The target was a DUF4286 domain-containing protein from Bdellovibrio.

Target sequence: MVTYIVQLAVRWETYPEYVEWLKNEHIAEVLALPGFIKAELCLRKGGAMEASSKDVKIIYTLKDEDAIKTYMSEYAMQMREKGLEKFSGQFSAQREVWLETINFTSK

Starting minibinder: SELLRREAGRLIMTARTPAEYARVAELSSRIVDNEIGRELLIDYARDQVTDPFVREILAEVLAEHAQ

A model of the two together, with the target as the first chain:
Amino acid sequence: MVTYIVQLAVRWETYPEYVEWLKNEHIAEVLALPGFIKAELCLRKGGAMEASSKDVKIIYTLKDEDAIKTYMSEYAMQMREKGLEKFSGQFSAQREVWLETINFTSK
Amino acid sequence: SELLRREAGRLIMTARTPAEYARVAELSSRIVDNEIGRELLIDYARDQVTDPFVREILAEVLAEHAQ
């Protein structure tokens, strides 16, 4: 399995709308693409603002290396464009790909 | 514009022939016509592209539209 991580810093004024957009539209669109298995949306708890932005992390699990290659070549530019059209100047993103993911569960 | 984005993304990630490299330059030049397209190419060049020929092509296209 492959792990694809999107780390976001979102301006505090935009954060509620951005998170609602992720929950209600964007993550579902990405999960509908070939080879995506699940997504985990990681949000920080707390209401205190110490900086001009808030962190958001999305962890996608894809079935294999071919799935992430297909995403990058066929879909990623279009998906990133949708976010930029709505929120350009309001967030920054860093992205990581881990080509081998070994999962452990309690039992 | 969806077709342009898909073809550009495909070639940026998979180009290997001189004709394909020329096509990357052409499509990238059309994409950087606006701020969103420019930001998309910067993201790709920074995060995903490993082919040194494609990196050089994207750097040249971005430099032509910086000023």

None of these binders was ever made or assayed, so every structure and binding effect here is a prediction.

The first candidate, R5Y+Q48S+E64R, was predicted to bind better than the start and became the working design. The starting binder had no reliable placement on the target. Now Y5, in binder helix 1, lay against target M77 and E81, while S48 in helix 3 grazed target M72 and R80. R64 in helix 4 made no lasting contact. An aromatic ring suits a methionine neighbour, but no single mutation could claim the gain.

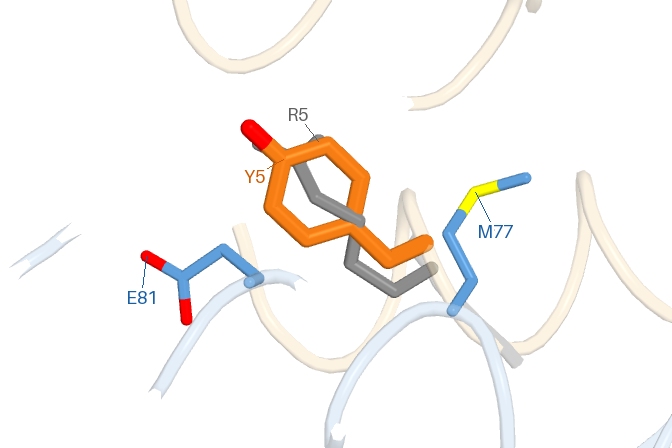
R5Y beside target M77 and E81, with the old side chain gray, the new one orange and target residues blue. Each close-up shows one of several predicted models, with close polar atoms joined by dashes; some don't hold up in repeat predictions, and the text doesn't count them.

With G9L+S48P, predicted binding was far weaker, and the binder had no dependable placement. G9 in helix 1 had sat close to target M72, S73 and M77. Leucine may have crowded that spot, or proline may have distorted helix 3.

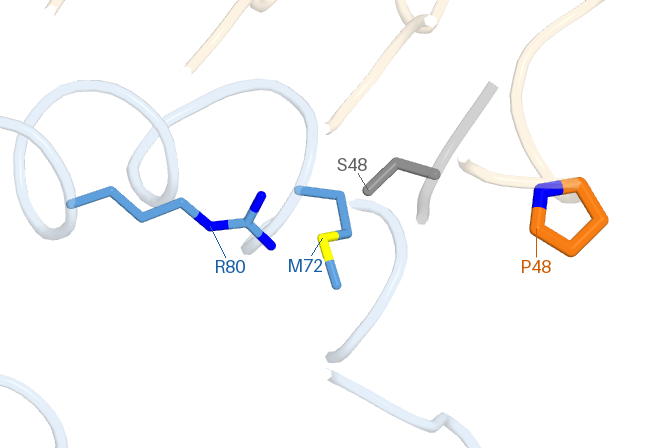
S48P laid onto the earlier pose, near target M72 and R80.

S48D alone had a positive predicted effect and was kept. Where serine had only brushed the target, aspartate rested against M72 and formed a salt bridge with R80. That charge pairing probably explained the gain, even though binder D47 lost its bridge to target R95.

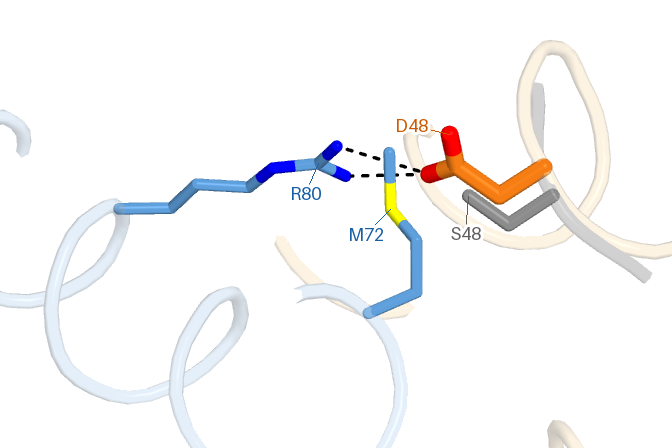
S48D with target M72 and R80.

Next came E39Q, in helix 3, which was predicted to bind worse. Both side chains touched target L84, so the local contact explained little. Elsewhere, among other shifts, binder Y44 left target R80, and binder R46 lost its hydrogen bond to the backbone of target A93.

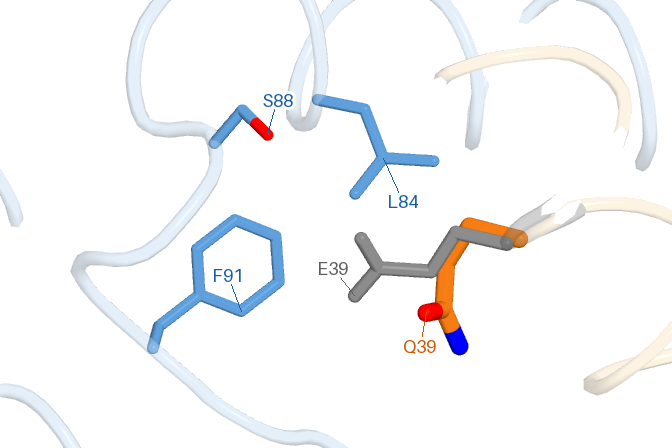
E39Q with target L84, S88 and F91.

I31V+V32A, in helix 2, made predicted binding stronger, and both mutations were carried forward. V31 settled against target M77, which the larger isoleucine had only skimmed, while position 32 had no steady contact either way. A better fit around the methionine was plausible, though neither mutation was tried alone.

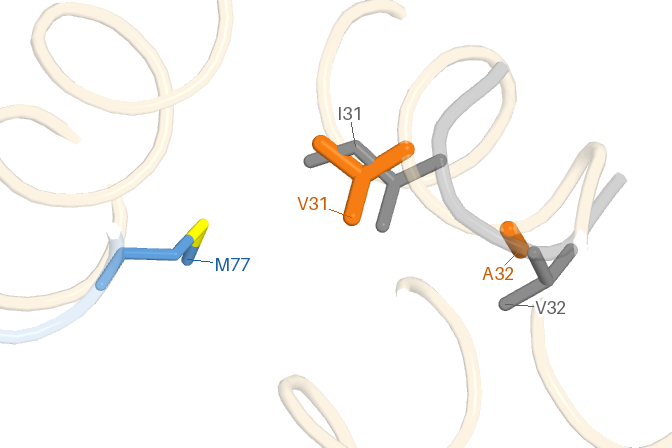
I31V+V32A with target M77.

Y5R+V31I left predicted binding about the same and was not adopted. Arginine kept the tyrosine's contacts with target M77 and E81, lost Q78 and added a salt bridge to E81. I31 also lay against target M77. In this setting, the two original residues together served about as well as their replacements.

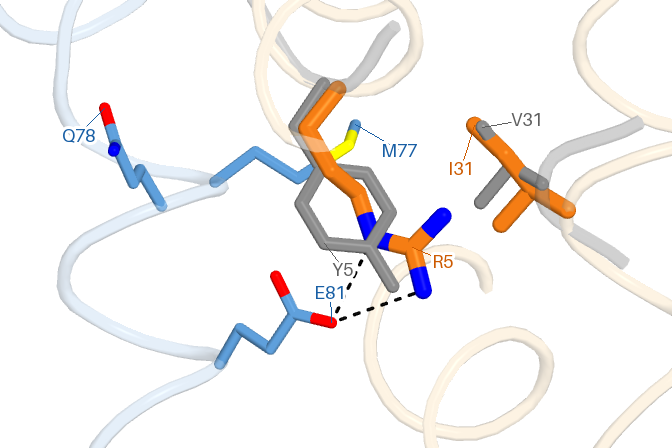
Y5R+V31I with target M77, Q78 and E81.

For R10K+Y44K+D48V, the predicted effect was strongly negative, and no convincing binding arrangement remained. Binder R10 had made a backbone hydrogen bond with target S73 and a salt bridge with E74. Binder Y44 had hydrogen-bonded to the backbone of target M72 and M77 while leaning on M77 and R80. Lysine could hardly mimic that ring, and valine could not replace D48's charge pairing with target R80, but the blame could not be divided.

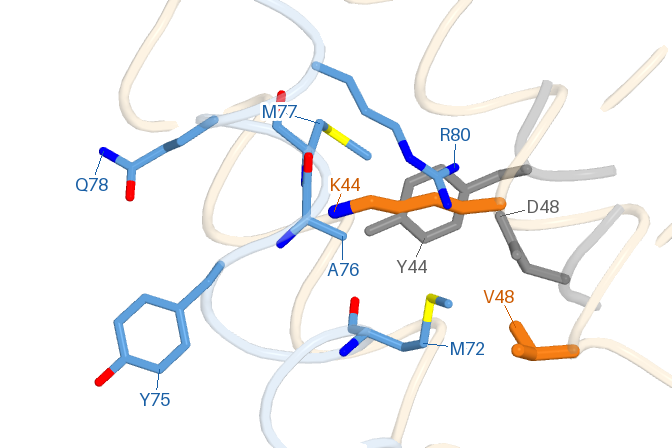
Y44K+D48V laid onto the earlier pose, with target residues including M72, M77 and R80.

The candidate V31M+E39L+L40E was predicted to bind far worse, with its position on the target uncertain. L40 in helix 3 had nestled among target M77, R80, E81 and L84. Putting a carboxylate into that partly hydrophobic patch, beside another glutamate, was a likely cost. The other mutations, facing target M77 and L84, may have contributed.

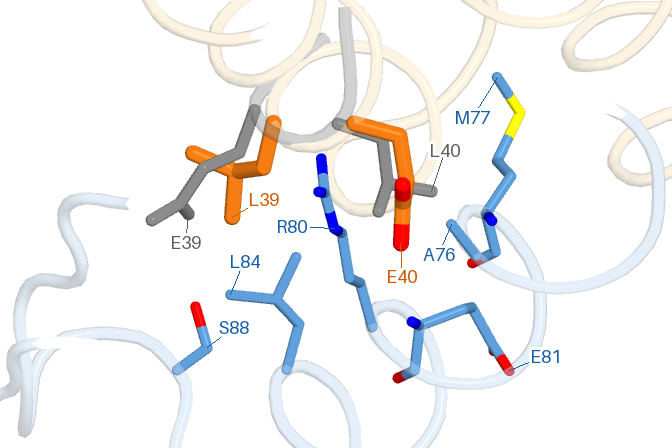
E39L+L40E laid onto the earlier pose, with target residues including M77, R80, E81 and L84.

E2A+E39Q gave stronger predicted binding and became the working design. Alanine in helix 1 loosened the contact with target Q78, Q39 stayed on target L84, and binder D47 gained a contact with target Q94. Recall that E39Q alone had been unfavourable. Either E2A or the intervening helix 2 mutations may have made the difference; the contacts did not settle it.

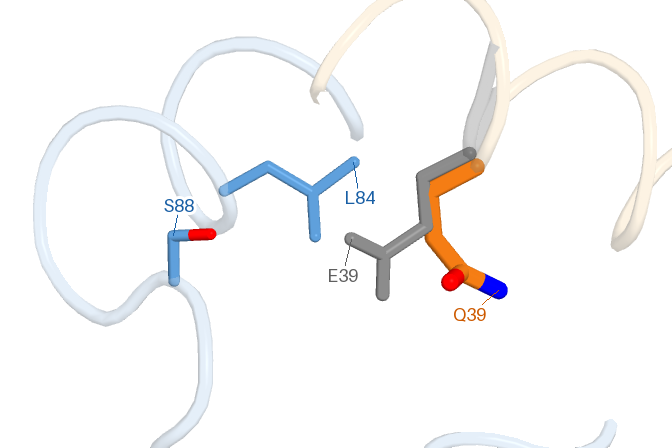
E39Q with target L84 and S88.

Predicted binding was weaker with G9Q+D47E. Yet glutamine reached much farther than glycine, hydrogen-bonding to target Q78 and the backbone of E74, A76 and M77, and E47 added a salt bridge to target R95. Binder Y44, however, lost its contact with target R80. Perhaps fitting and burying the glutamine cost more than the new bonds returned.

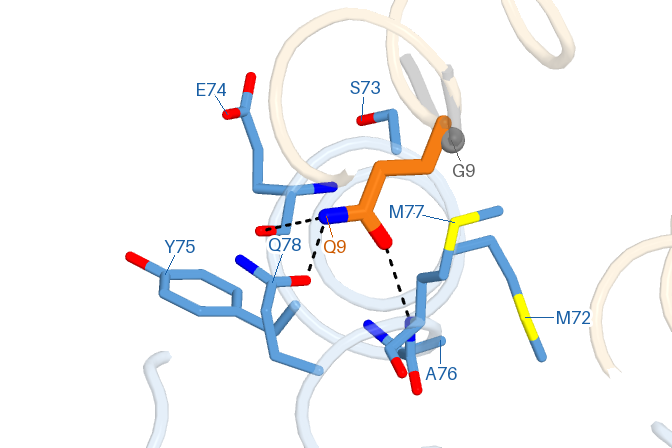
G9Q with the target stretch from M72 to Q78.

R6D+M13L+R46L had a large negative predicted effect, leaving no trustworthy placement. Binder R6 had been near target E74, which might repel an aspartate. Binder M13 had covered target M72 and S73, and R46 had hydrogen-bonded to the backbone of target A93. Any of these changes could have mattered.

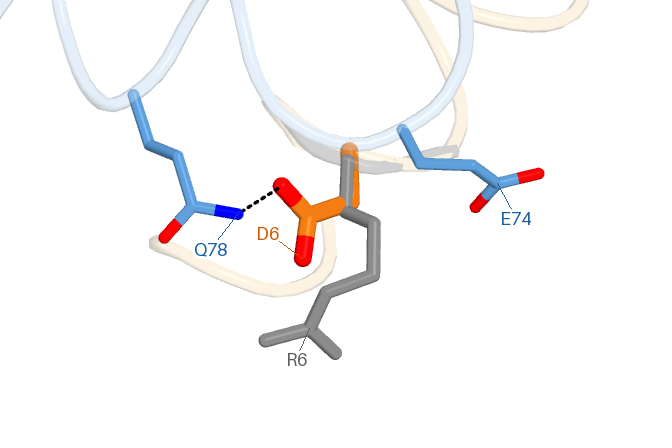
R6D with target E74 and Q78.

A8Y+G9L was predicted to bind much worse, again without a settled pose. Both small residues had faced target M77, suggesting little room for bulk along this part of helix 1. G9L had now appeared in two large losses, though never alone.

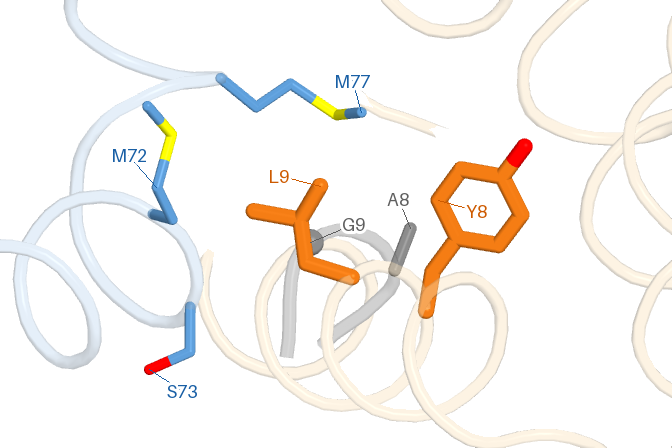
A8Y+G9L with target M72, S73 and M77.

The single mutation I36N made predicted binding far weaker. Isoleucine in helix 3 had rested on target L84 and E85. Asparagine kept L84 and hydrogen-bonded to target S88, but lost E85. Farther along, binder Y44 left target R80, and binder D47 paired with that arginine. The hydrophobic side chain may have held the whole helix in register.

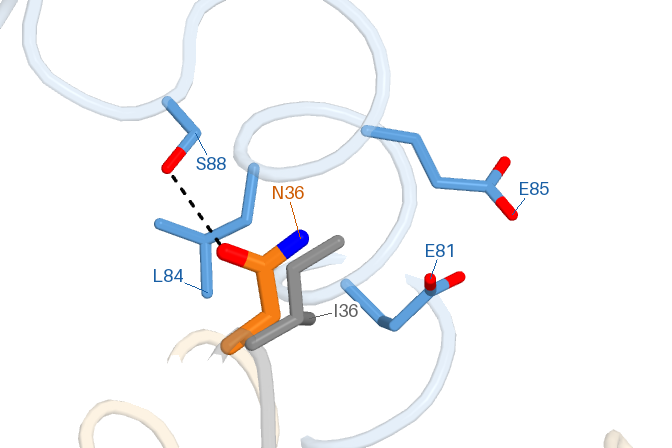
I36N with target E81, L84, E85 and S88.

With L11A, the predicted effect was positive, and the mutation joined the working design. Neither residue had a persistent target contact, although binder R6 now touched target E74. The benefit was presumably indirect, perhaps through the seating of helix 1.

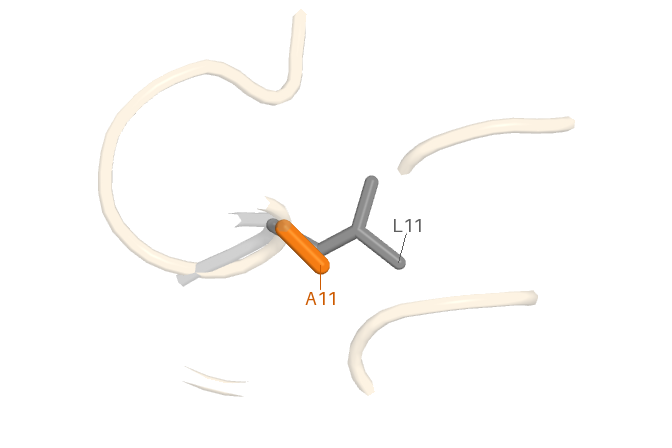
L11A, with no target residue close enough to be drawn.

A8F+L40F was predicted to bind far worse. Both rings touched target M77, but F40 lost leucine's contacts with target E81 and L84. Binder R10 also lost its backbone bond to target S73, V31 its contact with target M77, and D43 its salt bridge to target R95. The added bulk may have wedged the surfaces apart.

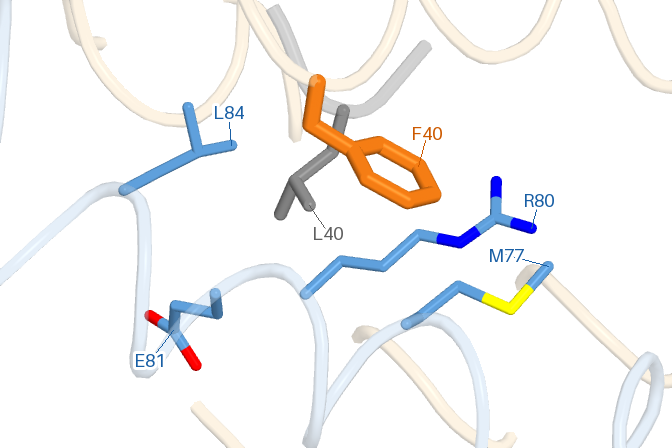
L40F with target M77, R80, E81 and L84.

For D48P, predicted binding was much weaker. Position 48 gave up target M72 and the salt bridge with R80, and met R95, E96 and V97 instead. Binder D47 took over target R80 as Y44 lost it. Proline lacks both the charge and a backbone hydrogen-bond donor, and helix 3 appeared to have shifted.

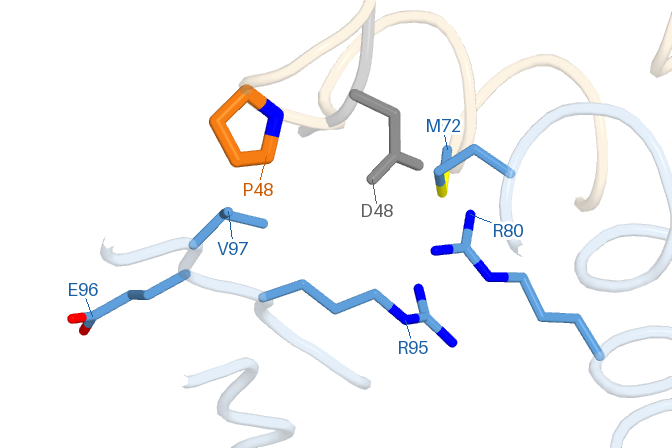
D48P with target M72, R80, R95, E96 and V97.

D47W had an essentially neutral predicted effect and was not retained. Like aspartate, tryptophan lay along target Q94 and R95, but it hydrogen-bonded to the backbone of A93 instead of R95. Binder R46 lost its own bond to target A93, along with its unfavourable closeness to target R95. These changes may have cancelled out.

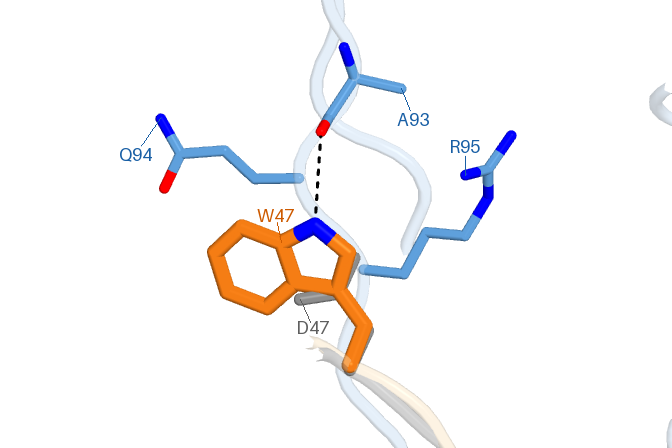
D47W with target A93, Q94 and R95.

Y5L was predicted to bind about equally well, so tyrosine stayed. Leucine still covered target M77 and E81 and also reached Q78, while binder V31 lost touch with M77. An aromatic ring seemed unnecessary at position 5.

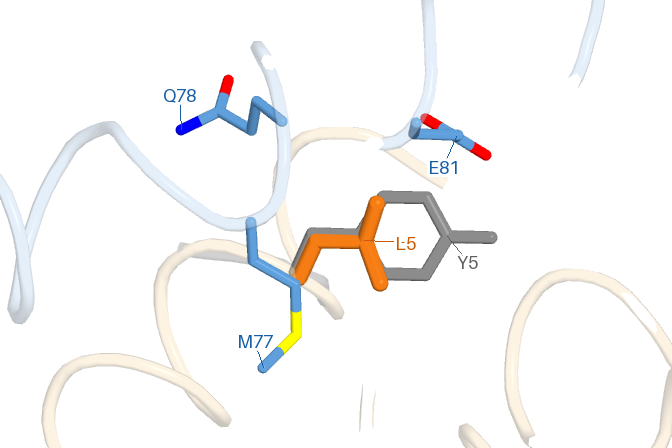
Y5L with target M77, Q78 and E81.

The best design overall was therefore the one completed by L11A, carrying E2A+R5Y+L11A+I31V+V32A+E39Q+Q48D+E64R. It was predicted to bind far better than the start, with a confidently modelled interface.

Final sequence: SALLYREAGRAIMTARTPAEYARVAELSSRVADNEIGRQLLIDYARDDVTDPFVREILAEVLARHAQ

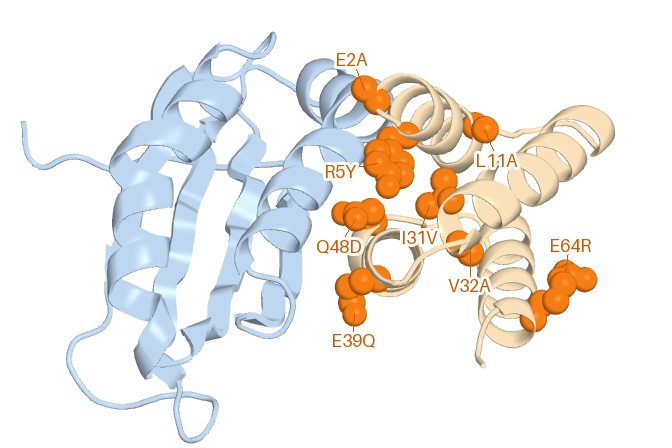
The final complex, with the target pale blue, the binder pale orange and side chains that differ from the start as orange spheres.

So what did this target want from a binder? The predictions favoured a close hydrophobic fit over target M77 and L84, with aliphatic side chains at binder I36 and L40 and support from V31. They also favoured aspartate at binder position 48, opposite target R80, the clearest gain from a single contacting residue. Binder Y44 linked the target backbone to R80, and every candidate that kept a pose but lost that R80 contact was predicted to bind worse. Binder R10 and M13 held target M72 to E74, and D43 paired with target R95, though none of these was varied alone.

There was latitude at binder position 5, where tyrosine, leucine and, alongside V31I, arginine all served, and at 47, which accepted tryptophan. The predictions argued directly against asparagine at 36 and proline at 48. Less directly, from combined mutations, they favoured keeping 8 and 9 small and avoiding either a negative charge or a bulky ring at 40.